# Reading a minibinder's interface through its mutants

The target is the UPF0102 protein SAMN04487974_101558 from Alphaproteobacteria.

Target sequence: MRPSSASNSPDPRRRAERAGRRAETLALWYLRLKGYRILKTRYKSPVGEIDIVARRKTMIVMVEVKHRSRADQLGLADALGAVDTRRIVRCTEWFQSQHPAYHHFDFRFDVIAIAPGRWPYHLINAFSA

Starting minibinder sequence: VEEEVEKLEAILLEGFRAVDAGEKGPAFERKRESLEDRIYELIRNGANFSEADLEAIFKRVYKKLDEEQ

The predicted pose of the binder on its target:
Amino acid sequence: MRPSSASNSPDPRRRAERAGRRAETLALWYLRLKGYRILKTRYKSPVGEIDIVARRKTMIVMVEVKHRSRADQLGLADALGAVDTRRIVRCTEWFQSQHPAYHHFDFRFDVIAIAPGRWPYHLINAFSA
Amino acid sequence: VEEEVEKLEAILLEGFRAVDAGEKGPAFERKRESLEDRIYELIRNGANFSEADLEAIFKRVYKKLDEEQ
């Protein structure tokens, strides 16, 4: 049974938004369970935004989160596609200038692809600056 | 290992329940920070969860949350 009515049903966009927030929450807890400390979410700079800034020991990891509406869009090729690496690198340079305490830290760039009902796909070291 | 899995599942349930209930503000932020500390304590004390363990735990958490709706 698949009722397709959207007229008077509870707002399906609000349900989709909640599912998406749960997927984002899952990605954050996934990183925490892997030993990462979350430093910033939606880190804003004059030159762009980074979805997650995390730390593990002496390494700062810039994480771009790719949201997919369908589970079949989750995989390596999808995680690699359409990442705006110039924006992320410029945001990272801004972060470095604003946080001199991390001057000697290594910086790594990761991608996490998430979809409702699917386990996150975490591509470590997705690109190099 | 089974005790660590049960502890993690309880932590995650508590966290997602608070979000689903709409908890906000400083009390919620303190709860989130406490839950984070408990997870880091598990990891620091040697807990090692495989990807399969984590996926199973999260699936159970989501199932329980959906049943509570």

Every structure and binding effect described here is computed, and none is measured.

## Leucine 35 to phenylalanine, phenylalanine 58 to glutamine

Do these binder mutations raise, lower or preserve binding? They lower predicted binding sharply, so the starting design remains the reference, our best so far.

In the reference, Leu35 rests on the target's Trp29, and Phe58 sits among the target's Leu26, Trp29, Leu33 and Trp119. The mutant cannot be placed reliably. Polar glutamine plausibly suits that greasy patch poorly, though either mutation could be responsible.

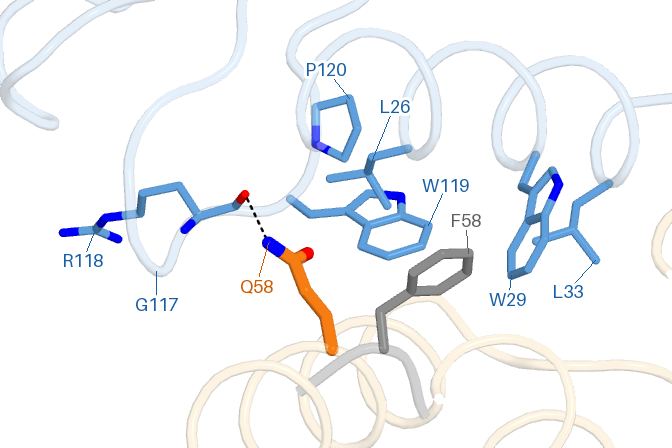
Phenylalanine 58 to glutamine, with the old side chain gray, the new one orange, and target residues including Leu26, Trp29, Leu33 and Trp119 blue. These views use one predicted model apiece and draw its polar contacts as dashes; the description keeps to bonds found in a majority of the models.

## Leucine 12 to lysine, leucine 35 to valine, glutamate 51 to leucine

Where does this mutant belong: stronger binder, weaker binder or no change? It is predicted to be much weaker.

Both reference leucines touch the target's Trp29, while Glu51 hydrogen-bonds to the target's Tyr30 and Trp119 and forms a salt bridge with its Lys34. No dependable complex emerges, but a leucine side chain could make none of those polar bonds.

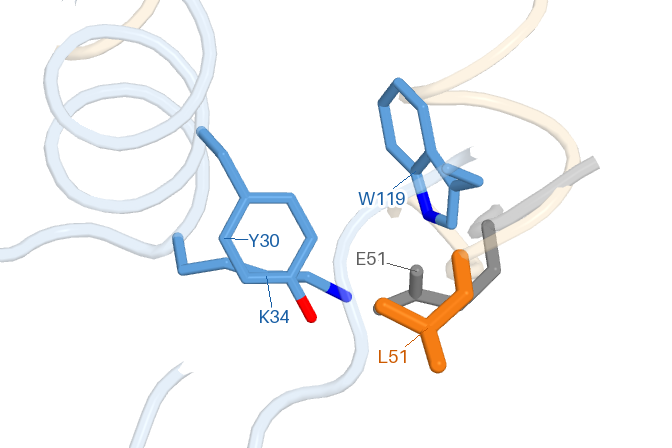
Glutamate 51 to leucine, overlaid on the reference pose beside target Tyr30, Lys34 and Trp119.

## Aspartate 20 to glutamate, tyrosine 40 to glutamine

Does this pair hurt or help? It helps predicted binding, and the mutant becomes the reference.

The longer Glu20, on helix 1, keeps the salt bridge to the target's Arg22 and also reaches its Arg18. On helix 2, Gln40 only grazes the target's Arg32, giving up tyrosine's packing and a hydrogen bond to the backbone of target Tyr36. Given those losses, the contacts do not readily explain the gain.

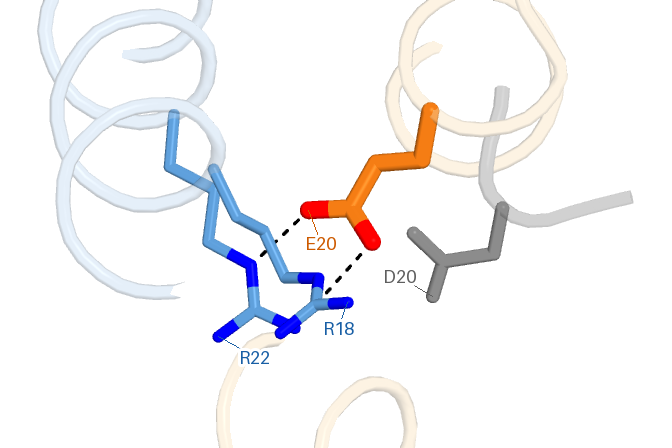
Aspartate 20 to glutamate, beside target Arg18 and Arg22.

## Glutamine 40 to methionine, leucine 54 to lysine

Are these mutations harmful or helpful? Very harmful, the prediction suggests.

The binder's Gln40 has little contact to lose, whereas Leu54 lies against the target's Leu33 and Trp119. With no trustworthy arrangement for the mutant, we cannot assign the damage to either change.

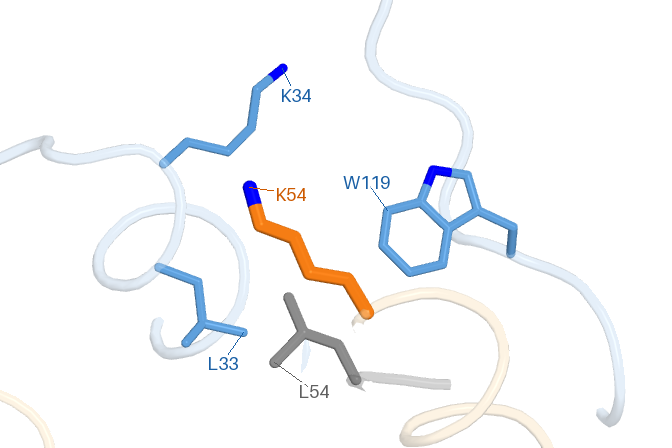
Leucine 54 to lysine, near target Leu33, Lys34 and Trp119.

## Glutamate 20 to tryptophan, arginine 32 to phenylalanine

Is this mutant tighter or looser than the reference? It is predicted to be far looser, and its placement is uncertain.

Replacing the binder's Arg32 removes a positive charge near the target's own Arg32, which sounds attractive. However, tryptophan cannot keep Glu20's salt bridge to the target's Arg22, and that loss may outweigh any relief.

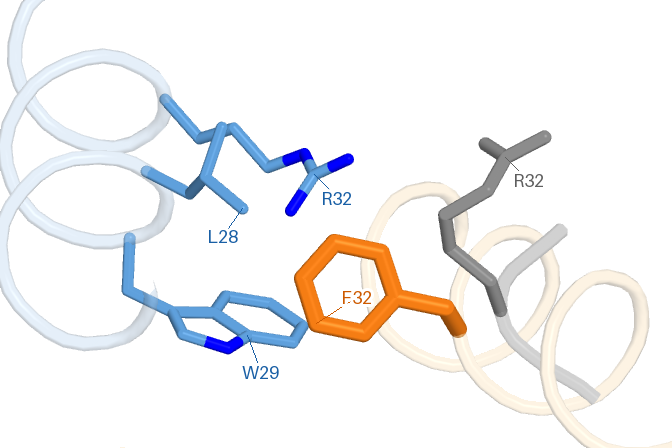
Arginine 32 to phenylalanine, near target Leu28, Trp29 and Arg32.

## Leucine 65 to aspartate, glutamine 69 to aspartate

Will these aspartates raise, lower or preserve binding? Computed binding falls steeply.

In the reference, Leu65 leans on the target's Arg22, and the terminal Gln69 hydrogen-bonds to its Arg18. Acids might seem natural partners, yet no convincing complex results. Perhaps nonpolar contact with arginine's long stem matters, or aspartate weakens the end of helix 3.

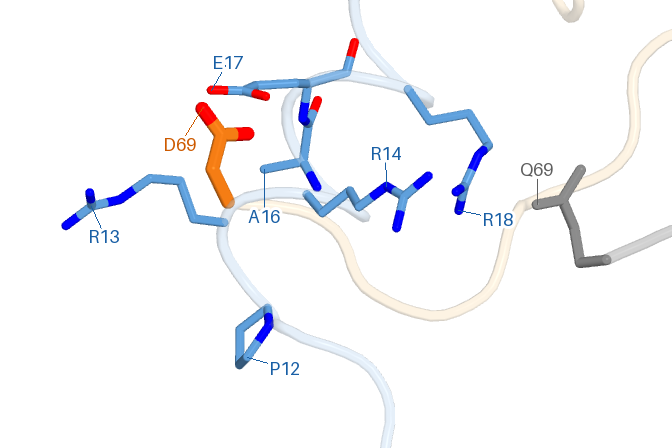
Glutamine 69 to aspartate, overlaid on the reference pose near target Arg13, Arg14, Glu17 and Arg18.

## Leucine 12 to valine, glutamate 20 to aspartate, arginine 32 to isoleucine

Stronger binder, weaker binder or no change? Stronger, by prediction, and all three mutations pass into the reference.

Val12 meets the target's Leu33 instead of its Trp29, and the restored Asp20 still pairs with target Arg22. Ile32 removes the like charge facing target Arg32, while the binder's Glu36 gains a salt bridge to target Arg37 and a hydrogen bond to the backbone of target Ile38. Reduced repulsion is a reasonable explanation, though it is not isolated here.

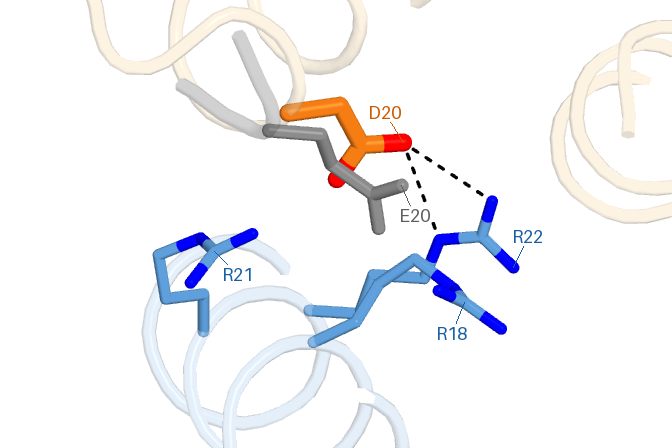
Glutamate 20 to aspartate, beside target Arg18, Arg21 and Arg22.

## Glycine 15 to methionine, glutamate 55 to methionine, tyrosine 62 to isoleucine

Do these changes hurt or help? They hurt predicted binding badly.

Met15 reaches the target's Thr25 and Trp29, while Met55 and Ile62 preserve contact with its Trp119 and Arg22, respectively. But the binder's Phe16 leaves target Trp29, and Val12 leaves target Leu33. Filling the space beside glycine may displace useful neighbors.

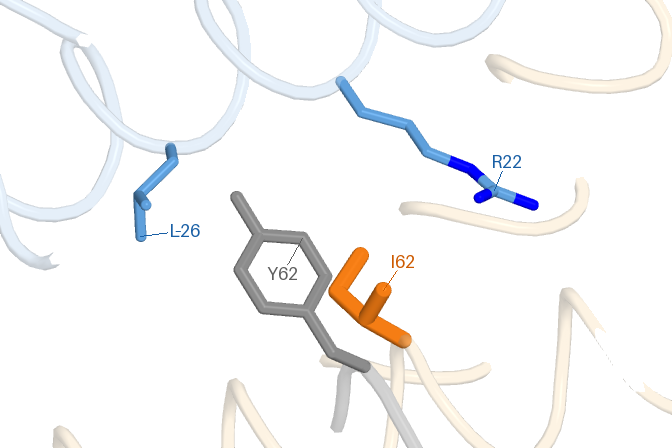
Tyrosine 62 to isoleucine, near target Arg22 and Leu26.

## Aspartate 37 to serine, glutamate 55 to glycine, tyrosine 62 to phenylalanine

Is this combination harmful or helpful? Severely harmful, as modelled.

The reference's Asp37 pairs with target Arg37, Glu55 touches target Trp119, and Tyr62 touches target Arg22. The mutant has no reliable placement, so we can only suspect the missing charge, or flexible glycine loosening helix 3.

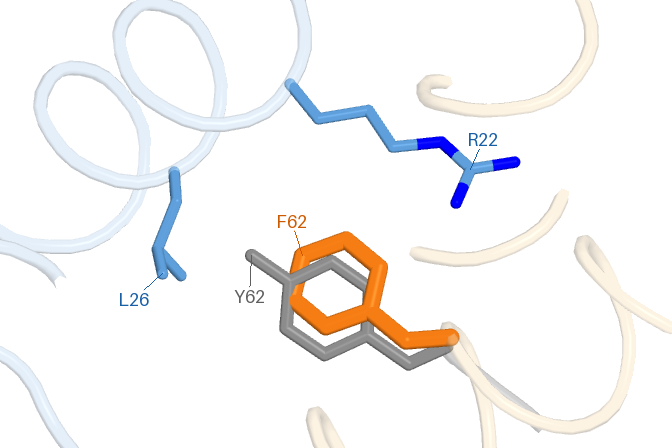
Tyrosine 62 to phenylalanine, near target Arg22 and Leu26.

## Leucine 8 to alanine, isoleucine 32 to glutamate

Compared with the reference, is this a tighter or a looser binder? It is predicted to be tighter, and becomes the new reference.

The binder's Glu32 forms a salt bridge with the target's Arg32, so a position that began with repulsion now offers attraction. Ala8 largely withdraws from target Leu33, but the binder's Phe49 now meets that residue, and Val12 gains target Trp29. Both charge pairing and repacking may contribute.

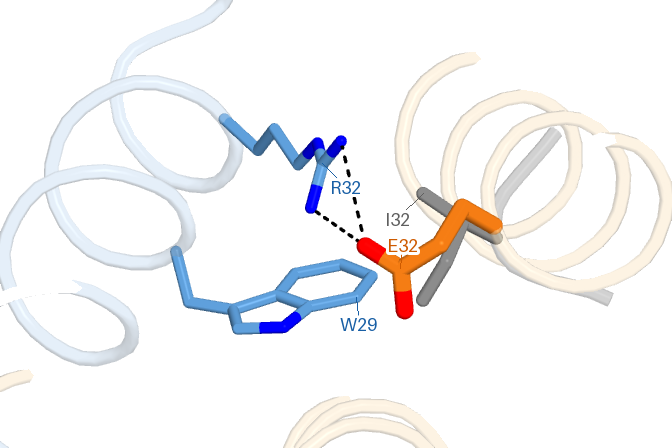
Isoleucine 32 to glutamate, beside target Trp29 and Arg32.

## Leucine 54 to lysine, glutamate 67 to alanine

Does this pair raise, lower or preserve binding? It roughly preserves predicted binding, and the reference stays.

Like leucine, Lys54 touches the target's Tyr30, Leu33, Lys34 and Trp119, probably through its hydrocarbon stem, although the binder's Glu51 loses its bridge to target Lys34. Position 67 makes no lasting contact either way. The earlier failure with Lys54 may therefore reflect Met40 or the different background.

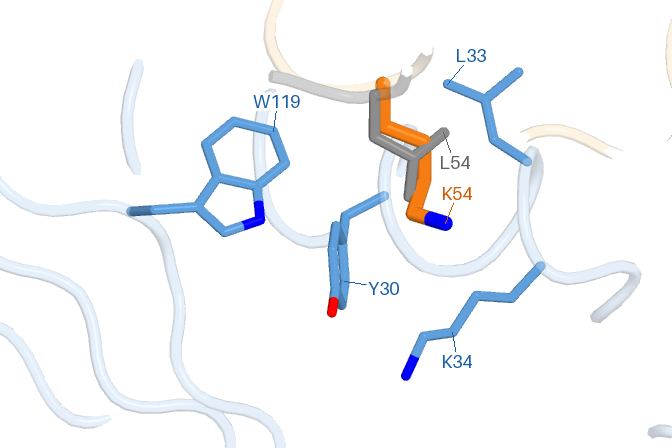
Leucine 54 to lysine, among target Tyr30, Leu33, Lys34 and Trp119.

## Leucine 54 to lysine, glutamate 55 to arginine

Which is it here: stronger, weaker or no change? Essentially no change is predicted, so neither mutation is kept.

Lys54 lets go of the target's Trp119, while Arg55 touches that ring as glutamate does. The binder's Glu51 again loses its bridge to target Lys34, suggesting that this charge pair is dispensable here.

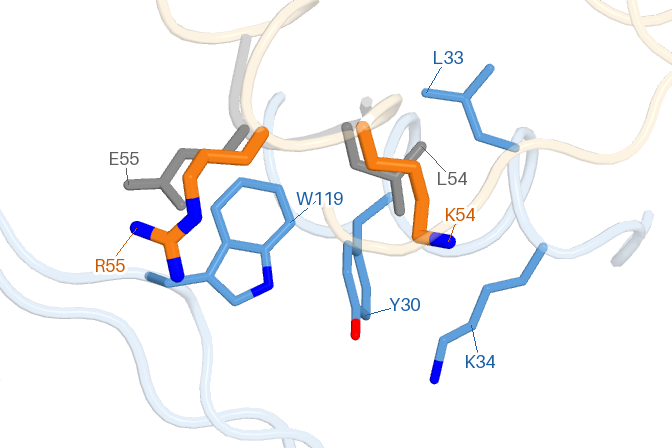
Leucine 54 to lysine and glutamate 55 to arginine, with target Tyr30, Leu33, Lys34 and Trp119.

## Leucine 35 to glutamate, glutamate 36 to aspartate, tyrosine 62 to glutamate

Do these acids hurt or help? They hurt predicted binding.

Glu35 still touches the target's Trp29. The shorter Asp36 holds target Arg32 but no longer reaches target Arg37 or Ile38, and Glu62 drops tyrosine's hydrogen bond to the backbone of target Arg22. Reach seems to matter as well as charge.

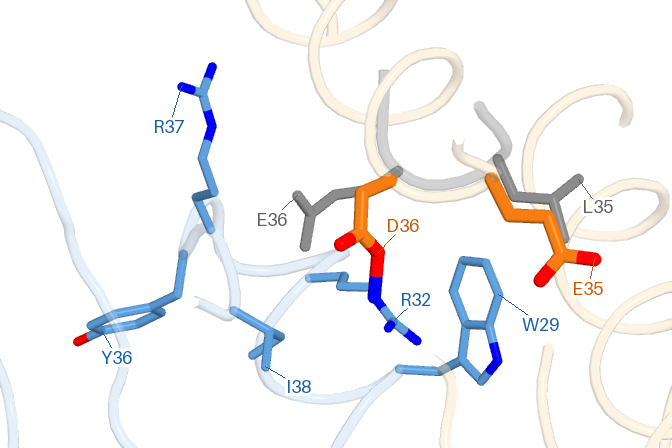
Glutamate 36 to aspartate and leucine 35 to glutamate, with target Trp29, Arg32, Arg37 and Ile38.

## Isoleucine 11 to lysine, isoleucine 57 to valine, glutamine 69 to valine

Harmful or helpful? Very harmful, according to the prediction.

In the reference, Ile11 lies against target Trp29, Ile57 skims target Leu33, and Gln69 meets target Arg18. No credible complex is obtained. A charge at hydrophobic position 11 could be costly, as could losing the terminal glutamine.

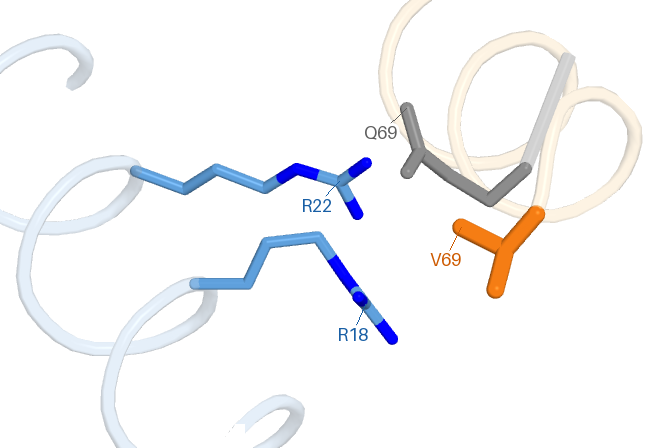
Glutamine 69 to valine, overlaid on the reference pose beside target Arg18 and Arg22.

## Leucine 35 to histidine, leucine 54 to methionine, phenylalanine 58 to valine

Is this mutant tighter or looser? Neither: predicted affinity about matches the reference, which stays.

His35 and Met54 keep the leucines' target partners. Val58 retains the target's Leu26 and Trp119 but loses its Trp29, Tyr30 and Leu33. The contacts do not explain why this costs so little, but a smaller nonpolar residue seems tolerable in this combination.

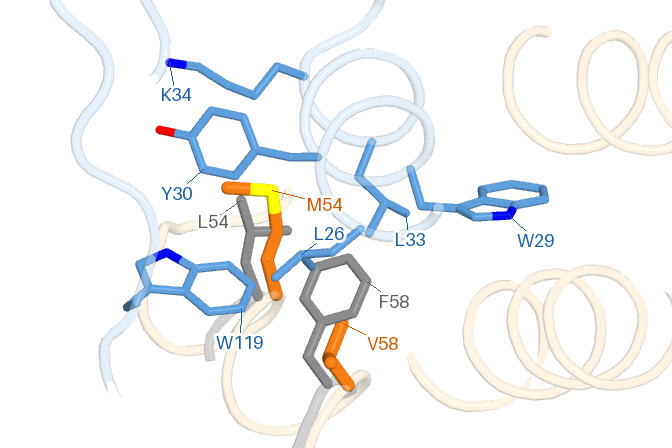
Leucine 54 to methionine and phenylalanine 58 to valine, with target Leu26, Trp29, Tyr30, Leu33 and Trp119.

## Leucine 35 to proline, glutamate 51 to asparagine

Is binding raised, lowered or preserved? It is predicted to be greatly lowered.

Pro35 still touches the target's Trp29, but the binder's Glu32 loses its bridge to target Arg32, and Glu36 and Asp37 lose theirs to target Arg37. Proline may distort helix 2. Meanwhile, Asn51 hydrogen-bonds to target Lys34 and gives up target Tyr30 and Trp119.

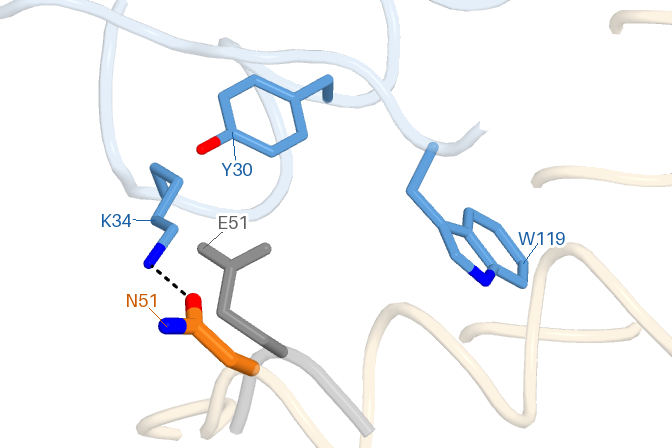
Glutamate 51 to asparagine, near target Tyr30, Lys34 and Trp119.

## Leucine 35 to tyrosine, phenylalanine 49 to glutamate, tyrosine 62 to phenylalanine

Would you sort this mutant as stronger, weaker or unchanged? The prediction is weaker.

Tyr35 adds contact with the target's Arg32, but neighboring Glu36 loses its bridge to target Arg37. Glu49 leaves target Leu33, and Phe62, lacking a hydroxyl, trades the bond to target Arg22's backbone for contact with target Leu26. The new packing apparently does not repay these losses.

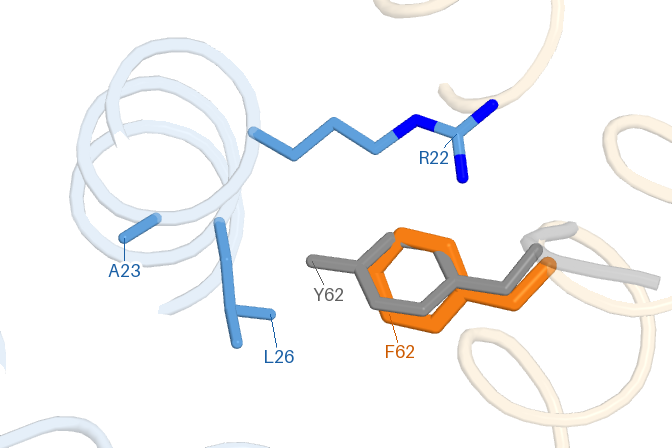
Tyrosine 62 to phenylalanine, with target Arg22, Ala23 and Leu26.

## What this target wants from a binder

The best design in the series carries leucine 8 to alanine, leucine 12 to valine, arginine 32 to glutamate and tyrosine 40 to glutamine. It is predicted to bind far better than the start, with a confidently modelled interface.

Final sequence: VEEEVEKAEAIVLEGFRAVDAGEKGPAFERKEESLEDRIQELIRNGANFSEADLEAIFKRVYKKLDEEQ

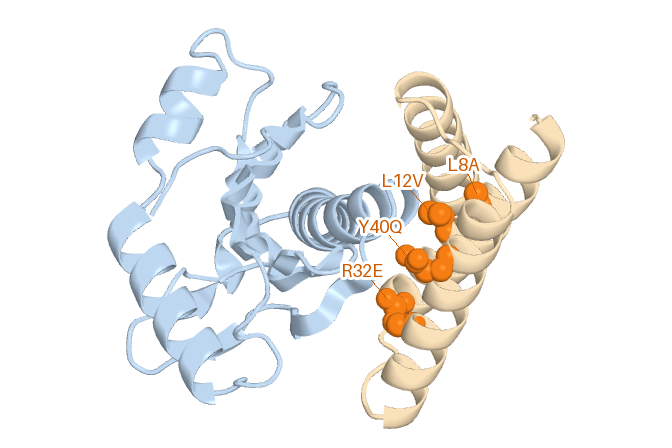
The final complex, with the target pale blue, the binder pale orange, and side chains that differ from the start as orange spheres.

The predictions favor a nonpolar center over the target's Leu26, Trp29, Leu33 and Trp119, supplied by the binder's Ile11, Val12, Phe16, Leu35, Ile39, Phe49, Leu54 and Phe58. There is some latitude: in particular combinations, position 54 accepts lysine or methionine, 35 accepts histidine and 58 accepts valine.

Around that center, they favor well-placed acids on the binder: Asp20 facing target Arg22, and Glu32, Glu36 and Asp37 facing target Arg32 and Arg37. They also favor hydrogen bonds from Glu51 to target Tyr30 and Trp119, and from Tyr62 to the backbone of target Arg22. Near the binder's end, Leu65 and Asp66 meet that same arginine, and Gln69 meets target Arg18.

The predictions argue against a positive charge at binder position 32, proline at 35, glycine at 55, bulk at 15 or 20, a shorter side chain at 36, and polar replacements at 11, 49, 58 or 65. Because the mutations come in groups, each of these warnings is an inference. Even on this arginine-rich surface, an added acid seems useful only where it reaches a partner without sacrificing packing.